# A nanobody on the helices and strand of glutaredoxin

The nanobody covered a largely acidic surface of glutaredoxin, a small redox protein. The site spanned a helical face, a neighbouring strand and nearby loops, with hydrophobic side chains lying among the carboxylates.

Target sequence: MDTQQRIKQIVDENQVVLFMKGNAQFPMCGFSGRAVQVLKACGVDQFKTVNVLEDDEIRQGIKEFSNWPTIPQLYVKGEFVGGSDIMMEMYQSGELQQLFAAA

Starting nanobody: QVQLQESGGGLVQAGGSLRLSCAASGSISSMLRITWYRQAPGKQREWVATMLGSGEAYYASSVEGRFTLSRDNAKNTVYLQMNSLKPEDTAVYYCNLRDRPGSYWGQGTQVTVSS

A model of the two together, with the target as the first chain:
């Protein structure tokens, strides 16, 4: 299974996926840590994390998959939502909370 | 550089309908999202509805079931159909387009709902 197919399977099989540096307990950069904090603040207690530091094919592949150059990346119901800055913007407006309520 | 223009606002009686348009000067087929906000006098700007690049839409609880987003990629336009309007919906409505690098705002269109 090629890298793009692997990524598609991950995002399709899980309602909420965060591609990040580190994991939810031990984020390895500030942007990934902020993304985890935002999800928890939205009441999302269970989400799939994918630590891109453990898989260089996924790390490069996820940037191609979303056409987005940075980590972290949030996916909800298979759709790319944004990175850390977009997640914070959506959280501050209430938009992200409603996205999760409708999911 | 993308320019947005809202239109379709006006005066309508409670229970009535309006359709707002957000027309973009460039293609919206690769957009990340288009979002409608509204702002009533003396109040903070309020999120109303969002359409993601896929076409999936979601709504603030205050408008869910009454407002519907749609998109025409050939016209580079997103529509907000507003039904069962209430006086509380009175505001200036703004659209915001987010593509990968940029965030763009329209000038707003006034919606006034009389009782």
């Amino acid at each position: 299974m090629d890298t793009q197919q692997r990524i598609k399977q991950i995002v399709d099989e899980n309602q909420v996926v965060l591609f990040m540096k580190g994991n939810a307990q031990f984020p390895m950069c500030g942007f990934s840590g902020r993304a985890v904090q935002v999800l928890k603040a939205c009441g999302v207690d269970q989400f799939k994390t994918v630590n891109v530091l453990e898989d260089d094919e996924i790390r490069q592949g996820i940037k191609e998959f979303s056409n987005w150059p940075t980590i972290p990346q949030l996916y909800v119901k298979g759709e790319f939502v944004g990175g850390s800055d977009i997640m914070m913007e959506m959280y501050q407006s209430g938009e992200l909370q409603q996205l999760f309520a409708a999911a | 550089q993308v320019q947005l223009q809202e239109s379709g606002g006006g005066l309508v009686q409670a229970g009535g309908s309006l359709r707002l348009s957000c027309a973009a000067s460039g293609s919206i087929s690769s957009m990340l999202r288009i979002t409608w906000y509204r702002q009533a006098p003396g109040k903070q700007r309020e999120w109303v509805a969002t359409m993601l690049g896929s076409g999936e839409a979601y709504y603030a609880s205050s408008v869910e079931g009454r407002f519907t987003l749609s998109r025409d990629n050939a016209k580079n336009t997103v529509y907000l159909q507003m039904n069962s309007l209430k006086p509380e919906d009175t505001a200036v409505y703004y659209c915001n387009l987010r593509d990968r690098p940029g965030s763009y705002w329209g000038q707003g269109t006034q919606v006034t709902v009389s009782s």

All structures and outcomes here were computed, so the verdicts reflect predicted interface quality rather than measured affinity. Residues are numbered sequentially along each chain, without an antibody numbering scheme. Each trial made one swap in the incumbent, the best design up to that point, and was compared with it.

## CDR3 and the helical face

Trial 1 was R98W, in CDR3. The arginine had rested against target I86 and formed a salt bridge with target E89. The modelled interface deteriorated sharply, and the variant could not be placed reliably on the target. Tryptophan offers a broad surface but no positive charge, which probably mattered beside a glutamate.

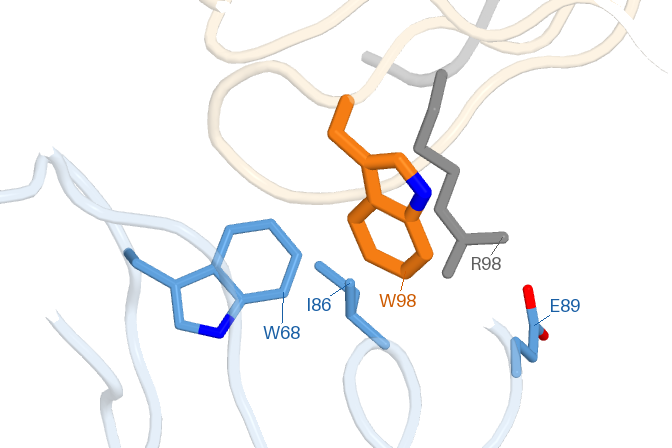
The R98W swap near target W68, I86 and E89, with the old side chain gray, the new one orange and target residues blue. In every panel, a dashed line is a polar contact in that particular model; the discussion ignores those that don't recur across predictions.

Trial 2, D99T, changed the next CDR3 residue, which had no steady contact with the target. Predicted binding was improved, and this design became the incumbent. The threonine made no lasting contact either, but binder L32 gained one with target W68. Removing a negative charge near an acidic surface may have helped, as may a change in loop shape.

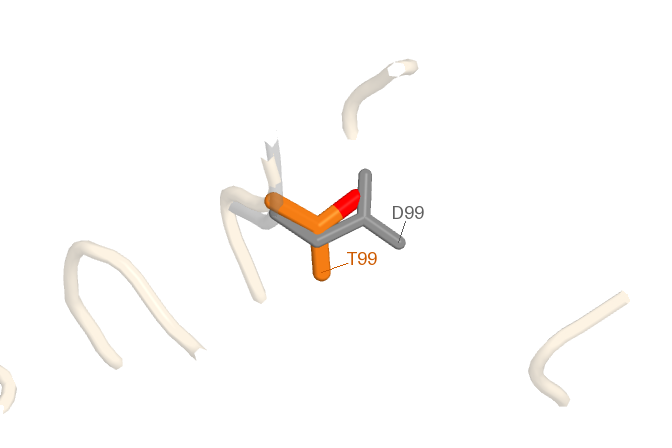
The D99T swap, with no target residue close enough to be drawn.

## Around target E95 and E79

In trial 3, T35L replaced a CDR1 threonine that hydrogen-bonded to target E95. The result was a predicted loss. Leucine only grazed E95, while binder L32 lost target F80 and binder G53 lost its backbone hydrogen bond to target E79. A larger side chain with no hydroxyl apparently suited the carboxylate poorly and disturbed the fit nearby.

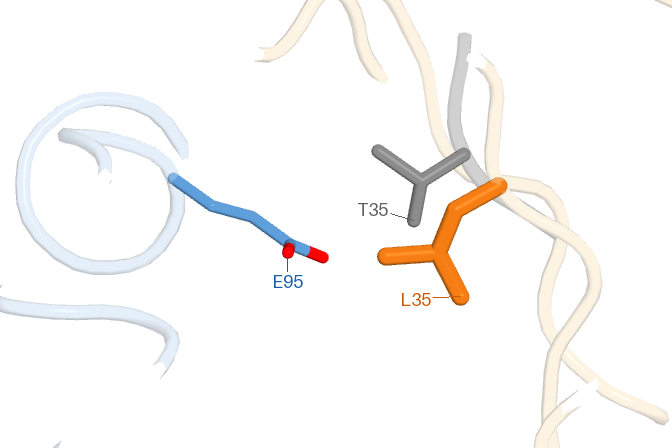
The T35L swap beside target E95.

Trial 4, Y58A, removed a CDR2 ring that lay against target E95, Q98 and L99. Predicted binding was reduced. Alanine scarcely reached Q98 and L99, suggesting that a methyl group was too small to cover this part of the helix.

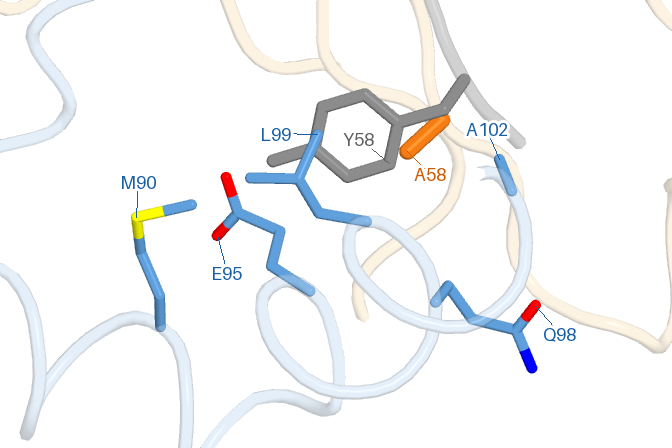
The Y58A swap with target M90, E95, Q98, L99 and A102.

Trial 5 was S54N. This CDR2 serine hydrogen-bonded to target E79 through both backbone and side chain. The modelled interface deteriorated. Asparagine still touched and hydrogen-bonded to E79, but the backbone bond disappeared, as did the contacts of binder L52 and G53 with that glutamate. The longer side chain probably held the turn away from it.

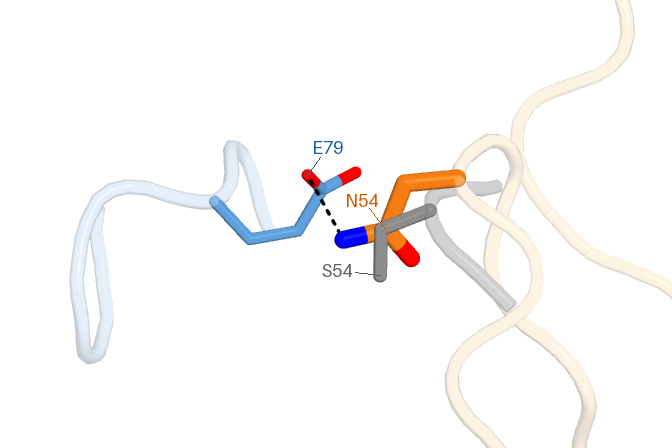
The S54N swap beside target E79.

Trial 6, T50I, changed a CDR2 threonine that sat against target E95 and hydrogen-bonded to it. A large predicted loss followed, with no dependable binding arrangement. Isoleucine keeps threonine's branching but trades the hydroxyl for an ethyl group, likely crowding the carboxylate while depriving it of a partner.

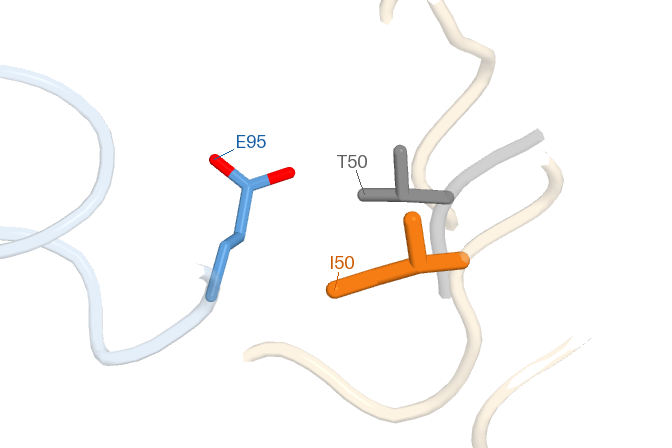
The T50I swap beside target E95.

Trial 7 returned to the tyrosine lying against target E95, Q98 and L99, with Y58I. The modelled interface improved greatly, and the swap joined D99T in the incumbent. Isoleucine contacted E95 and L99, and binder L32 picked up target I86. Taken with the alanine result, this suggested that the site needed hydrophobic bulk, but that a compact aliphatic group fitted beside L99 better than a ring.

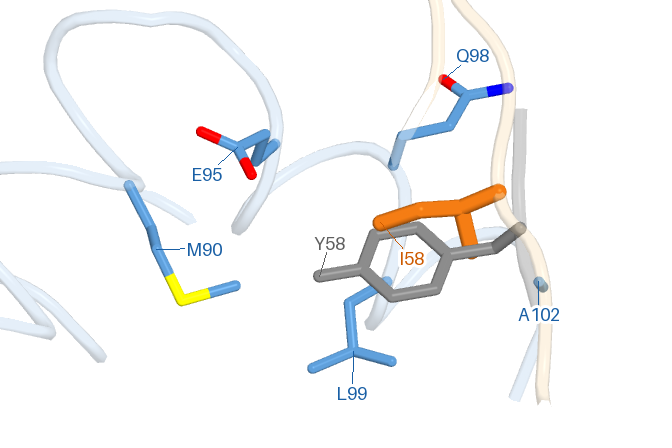
The Y58I swap with target M90, E95, Q98, L99 and A102.

## CDR1, CDR2 and the middle of the site

Trial 8 was R33A. This CDR1 arginine formed salt bridges with target E89 and E95 and leaned on target M90. Predicted binding was greatly reduced, and the model found no convincing placement. Alanine has neither the charge nor the reach to link those glutamates.

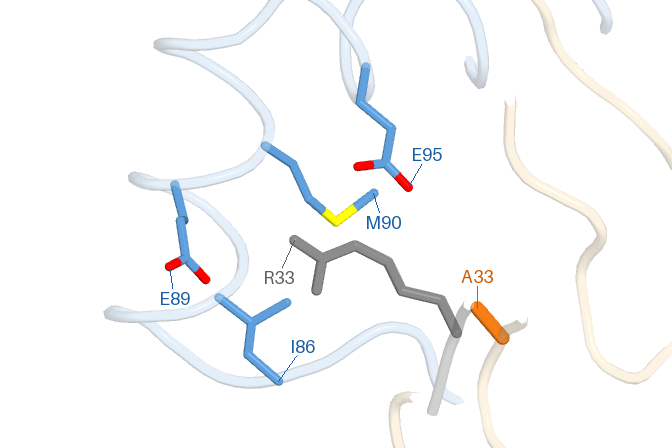
The R33A swap with target I86, E89, M90 and E95.

Trial 9, I58V, shortened the isoleucine that touched target E95 and L99. This brought a predicted loss. Valine met Q98 and L99 but no longer E95, and binder Y59 lost its backbone hydrogen bond to target Q98. The fit seemed sensitive to even one carbon, so isoleucine stayed.

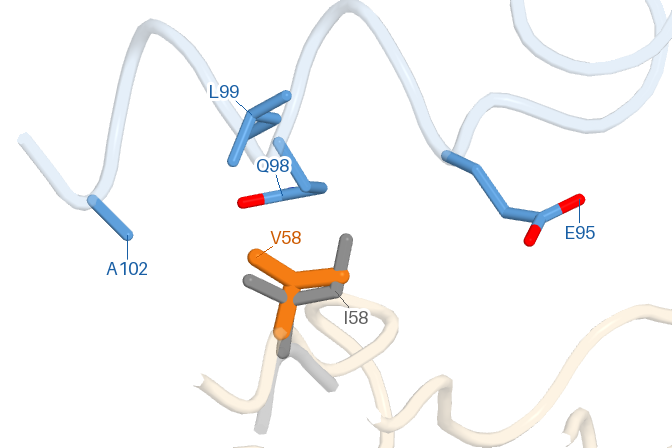
The I58V swap with target E95, Q98, L99 and A102.

In trial 10, R33Y put an aromatic ring in place of the arginine that bridged target E89 and E95 and touched M90. The modelled interface deteriorated severely, leaving the nanobody's position uncertain. Size and a hydroxyl were apparently no substitute for a positive charge.

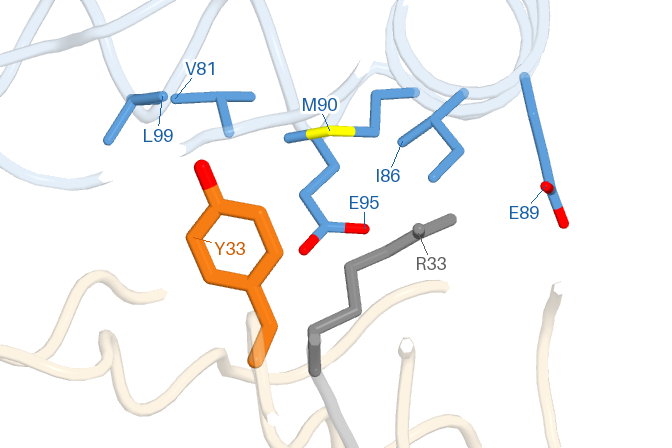
The R33Y swap with target V81, I86, E89, M90, E95 and L99.

Trial 11, L32F, enlarged a CDR1 leucine nestled among target W68, F80 and I86. The predicted loss was large. Phenylalanine touched F80, V81 and I86 but left W68. Binder R33 also lost its salt bridge to target E89, and binder T35 its hydrogen bond to target E95. The ring may have shifted CDR1 enough to pull these polar pairs apart.

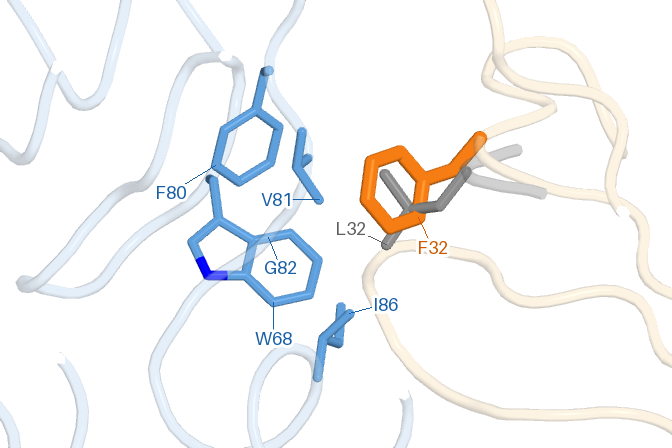
The L32F swap with target W68, F80, V81, G82 and I86.

Trial 12, R33G, removed the side chain that engaged target E89, M90 and E95. Predicted binding was reduced by a wide margin. Glycine made no stable contact, and binder L32, T35 and L52 lost target I86, E95 and E79, respectively. Binder R98 gained a salt bridge to E95, which did not compensate. The arginine at position 33 thus seemed to help seat its neighbours too.

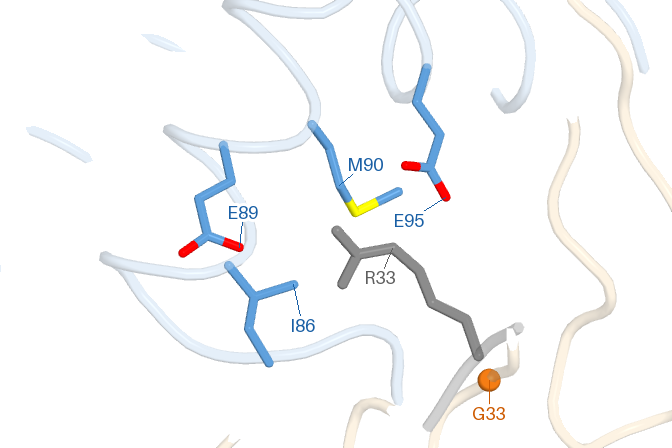
The R33G swap with target I86, E89, M90 and E95.

Trial 13 was L52Y, at a CDR2 leucine resting on target E79. The modelled interface deteriorated. Tyrosine kept that contact and added a hydrogen bond to target E95, but binder T35 lost its own bond to E95. Binder R33 also parted from target E89, and binder L32 from target I86. The new bond apparently cost more in displaced contacts than it supplied.

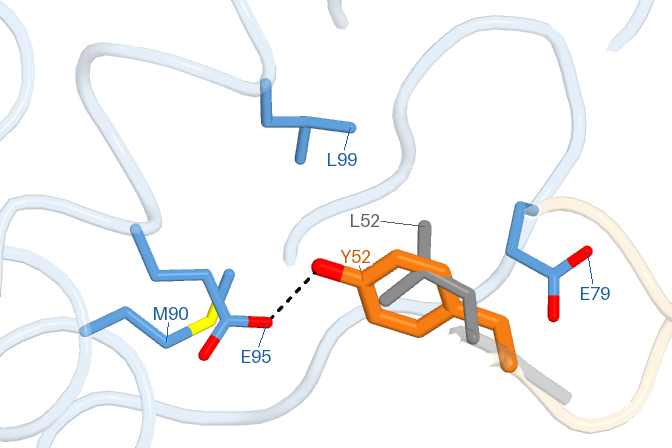
The L52Y swap with target E79, M90, E95 and L99.

## The CDR3 side of the site

Trial 14, P101S, replaced a CDR3 proline with no persistent target contact. It gave a predicted gain and was carried forward with D99T/Y58I. Serine also stayed clear of the target. Binder R100 gained a hydrogen bond to the backbone of target S66 while losing target P69, and binder L32 lost target I86. Releasing proline's backbone constraint may have let the loop settle better, though these mixed changes did not fully explain the result.

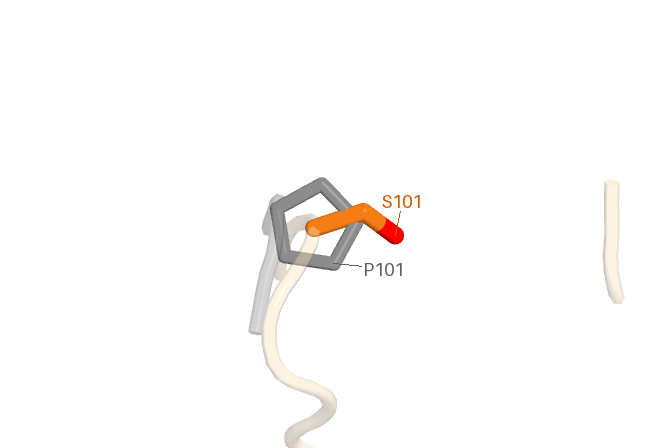
The P101S swap, with no target residue near enough to be drawn.

Trial 15 was R98M. In this incumbent the arginine touched target I86 and formed salt bridges with target D85 and E89. A large predicted loss resulted. Methionine kept only the I86 contact, and binder R33, T35 and W47 lost target E89, E95 and S93, respectively. With tryptophan also faring poorly here, the charge looked like the essential feature.

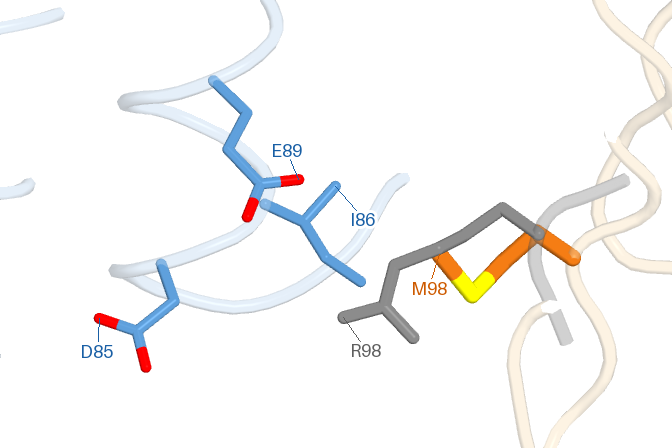
The R98M swap with target D85, I86 and E89.

## The strand and its neighbouring helices

Trial 16, S54T, added a methyl group to the serine whose backbone and hydroxyl bonded to target E79. Predicted binding was reduced. Threonine touched E79 without either hydrogen bond, and binder E56 lost its salt bridge to target K77. As with asparagine, extra bulk seemed to spoil the turn's geometry, even though the hydroxyl remained.

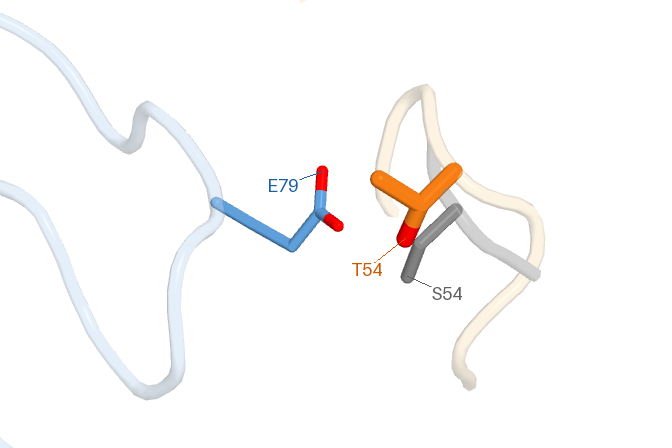
The S54T swap beside target E79.

In trial 17, R33W replaced the arginine spanning target E89, M90 and E95. The modelled interface deteriorated drastically, and no trustworthy complex emerged. Small and aromatic replacements alike had now fared poorly, pointing to a need for a long, positively charged side chain.

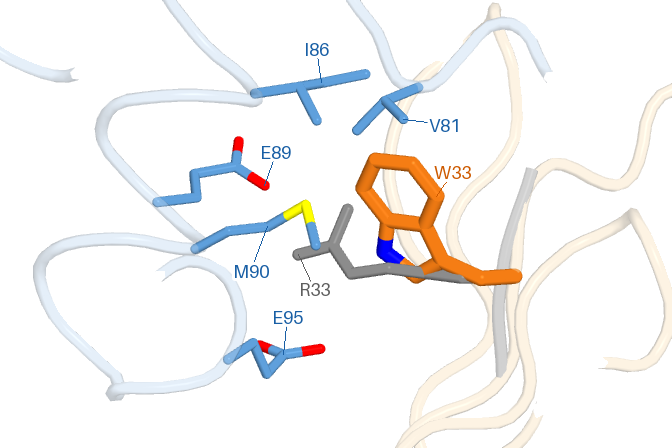
The R33W swap, laid onto the earlier design's pose, with target V81, I86, E89, M90 and E95.

Trial 18, G53Y, changed a CDR2 glycine whose backbone hydrogen-bonded to target E79. The outcome was a large predicted loss. Tyrosine merely brushed E79, and binder E56 lost its salt bridge to target K77, although binder L32 regained target I86. The turn probably depended on glycine's small size or backbone freedom.

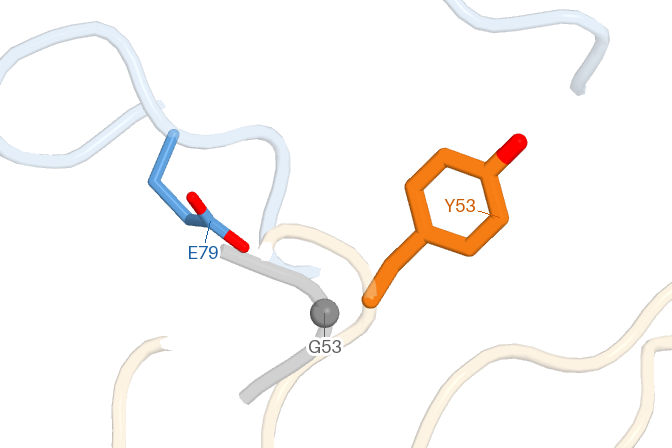
The G53Y swap beside target E79.

Trial 19, L32V, shortened the leucine now touching target W68 and F80. Predicted binding was reduced. Valine contacted W68 and I86 but lost F80. Binder W47 lost target S93, and binder G53 and R100 lost their hydrogen bonds to target E79 and S66, respectively. Since phenylalanine had also brought a predicted loss, leucine's size and shape seemed best matched to this patch.

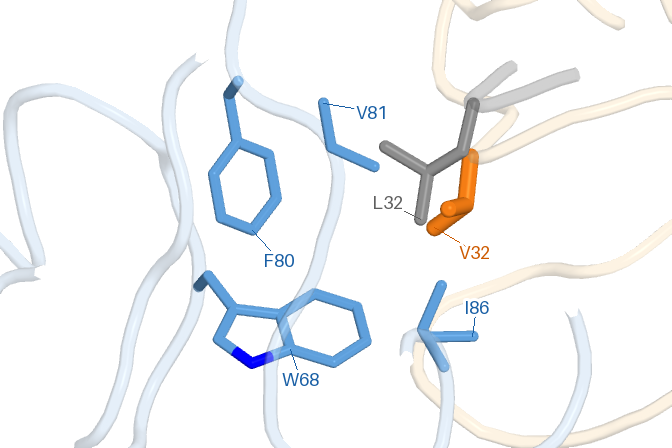
The L32V swap with target W68, F80, V81 and I86.

## The assembled interface

The best design was Y58I/D99T/P101S. Its interface was modelled with confidence and was greatly improved over the start.

Final nanobody: QVQLQESGGGLVQAGGSLRLSCAASGSISSMLRITWYRQAPGKQREWVATMLGSGEAIYASSVEGRFTLSRDNAKNTVYLQMNSLKPEDTAVYYCNLRTRSGSYWGQGTQVTVSS

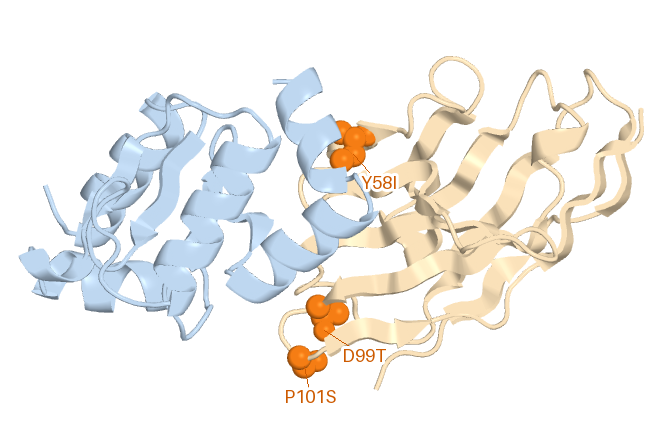
The whole final complex, with the target pale blue, the binder pale orange and the side chains that differ from the start as orange spheres.

## What this target wants from a binder

The predictions favored positive charge against the acidic helices: binder R33 between target E89 and E95, and binder R98 against target D85 and E89. Every neutral replacement tried at either position caused a large predicted loss. Target E95 was also best served by the small hydroxyl side chains of binder T35 and T50.

Hydrophobic contacts called for medium-sized aliphatic groups, with binder L32 against target W68 and F80, L52 against target E79, and I58 against target E95 and L99. Beside E79, the models preferred the compact binder turn G53 and S54, with its backbone free to hydrogen-bond. In CDR3, they preferred threonine at 99 and serine at 101, though neither steadily touched the target.

The predictions argued against neutralizing the anchoring arginines, putting hydrophobic groups in place of the hydroxyls at target E95, enlarging the CDR2 turn, and replacing the well-fitted aliphatic side chains with rings or shorter groups.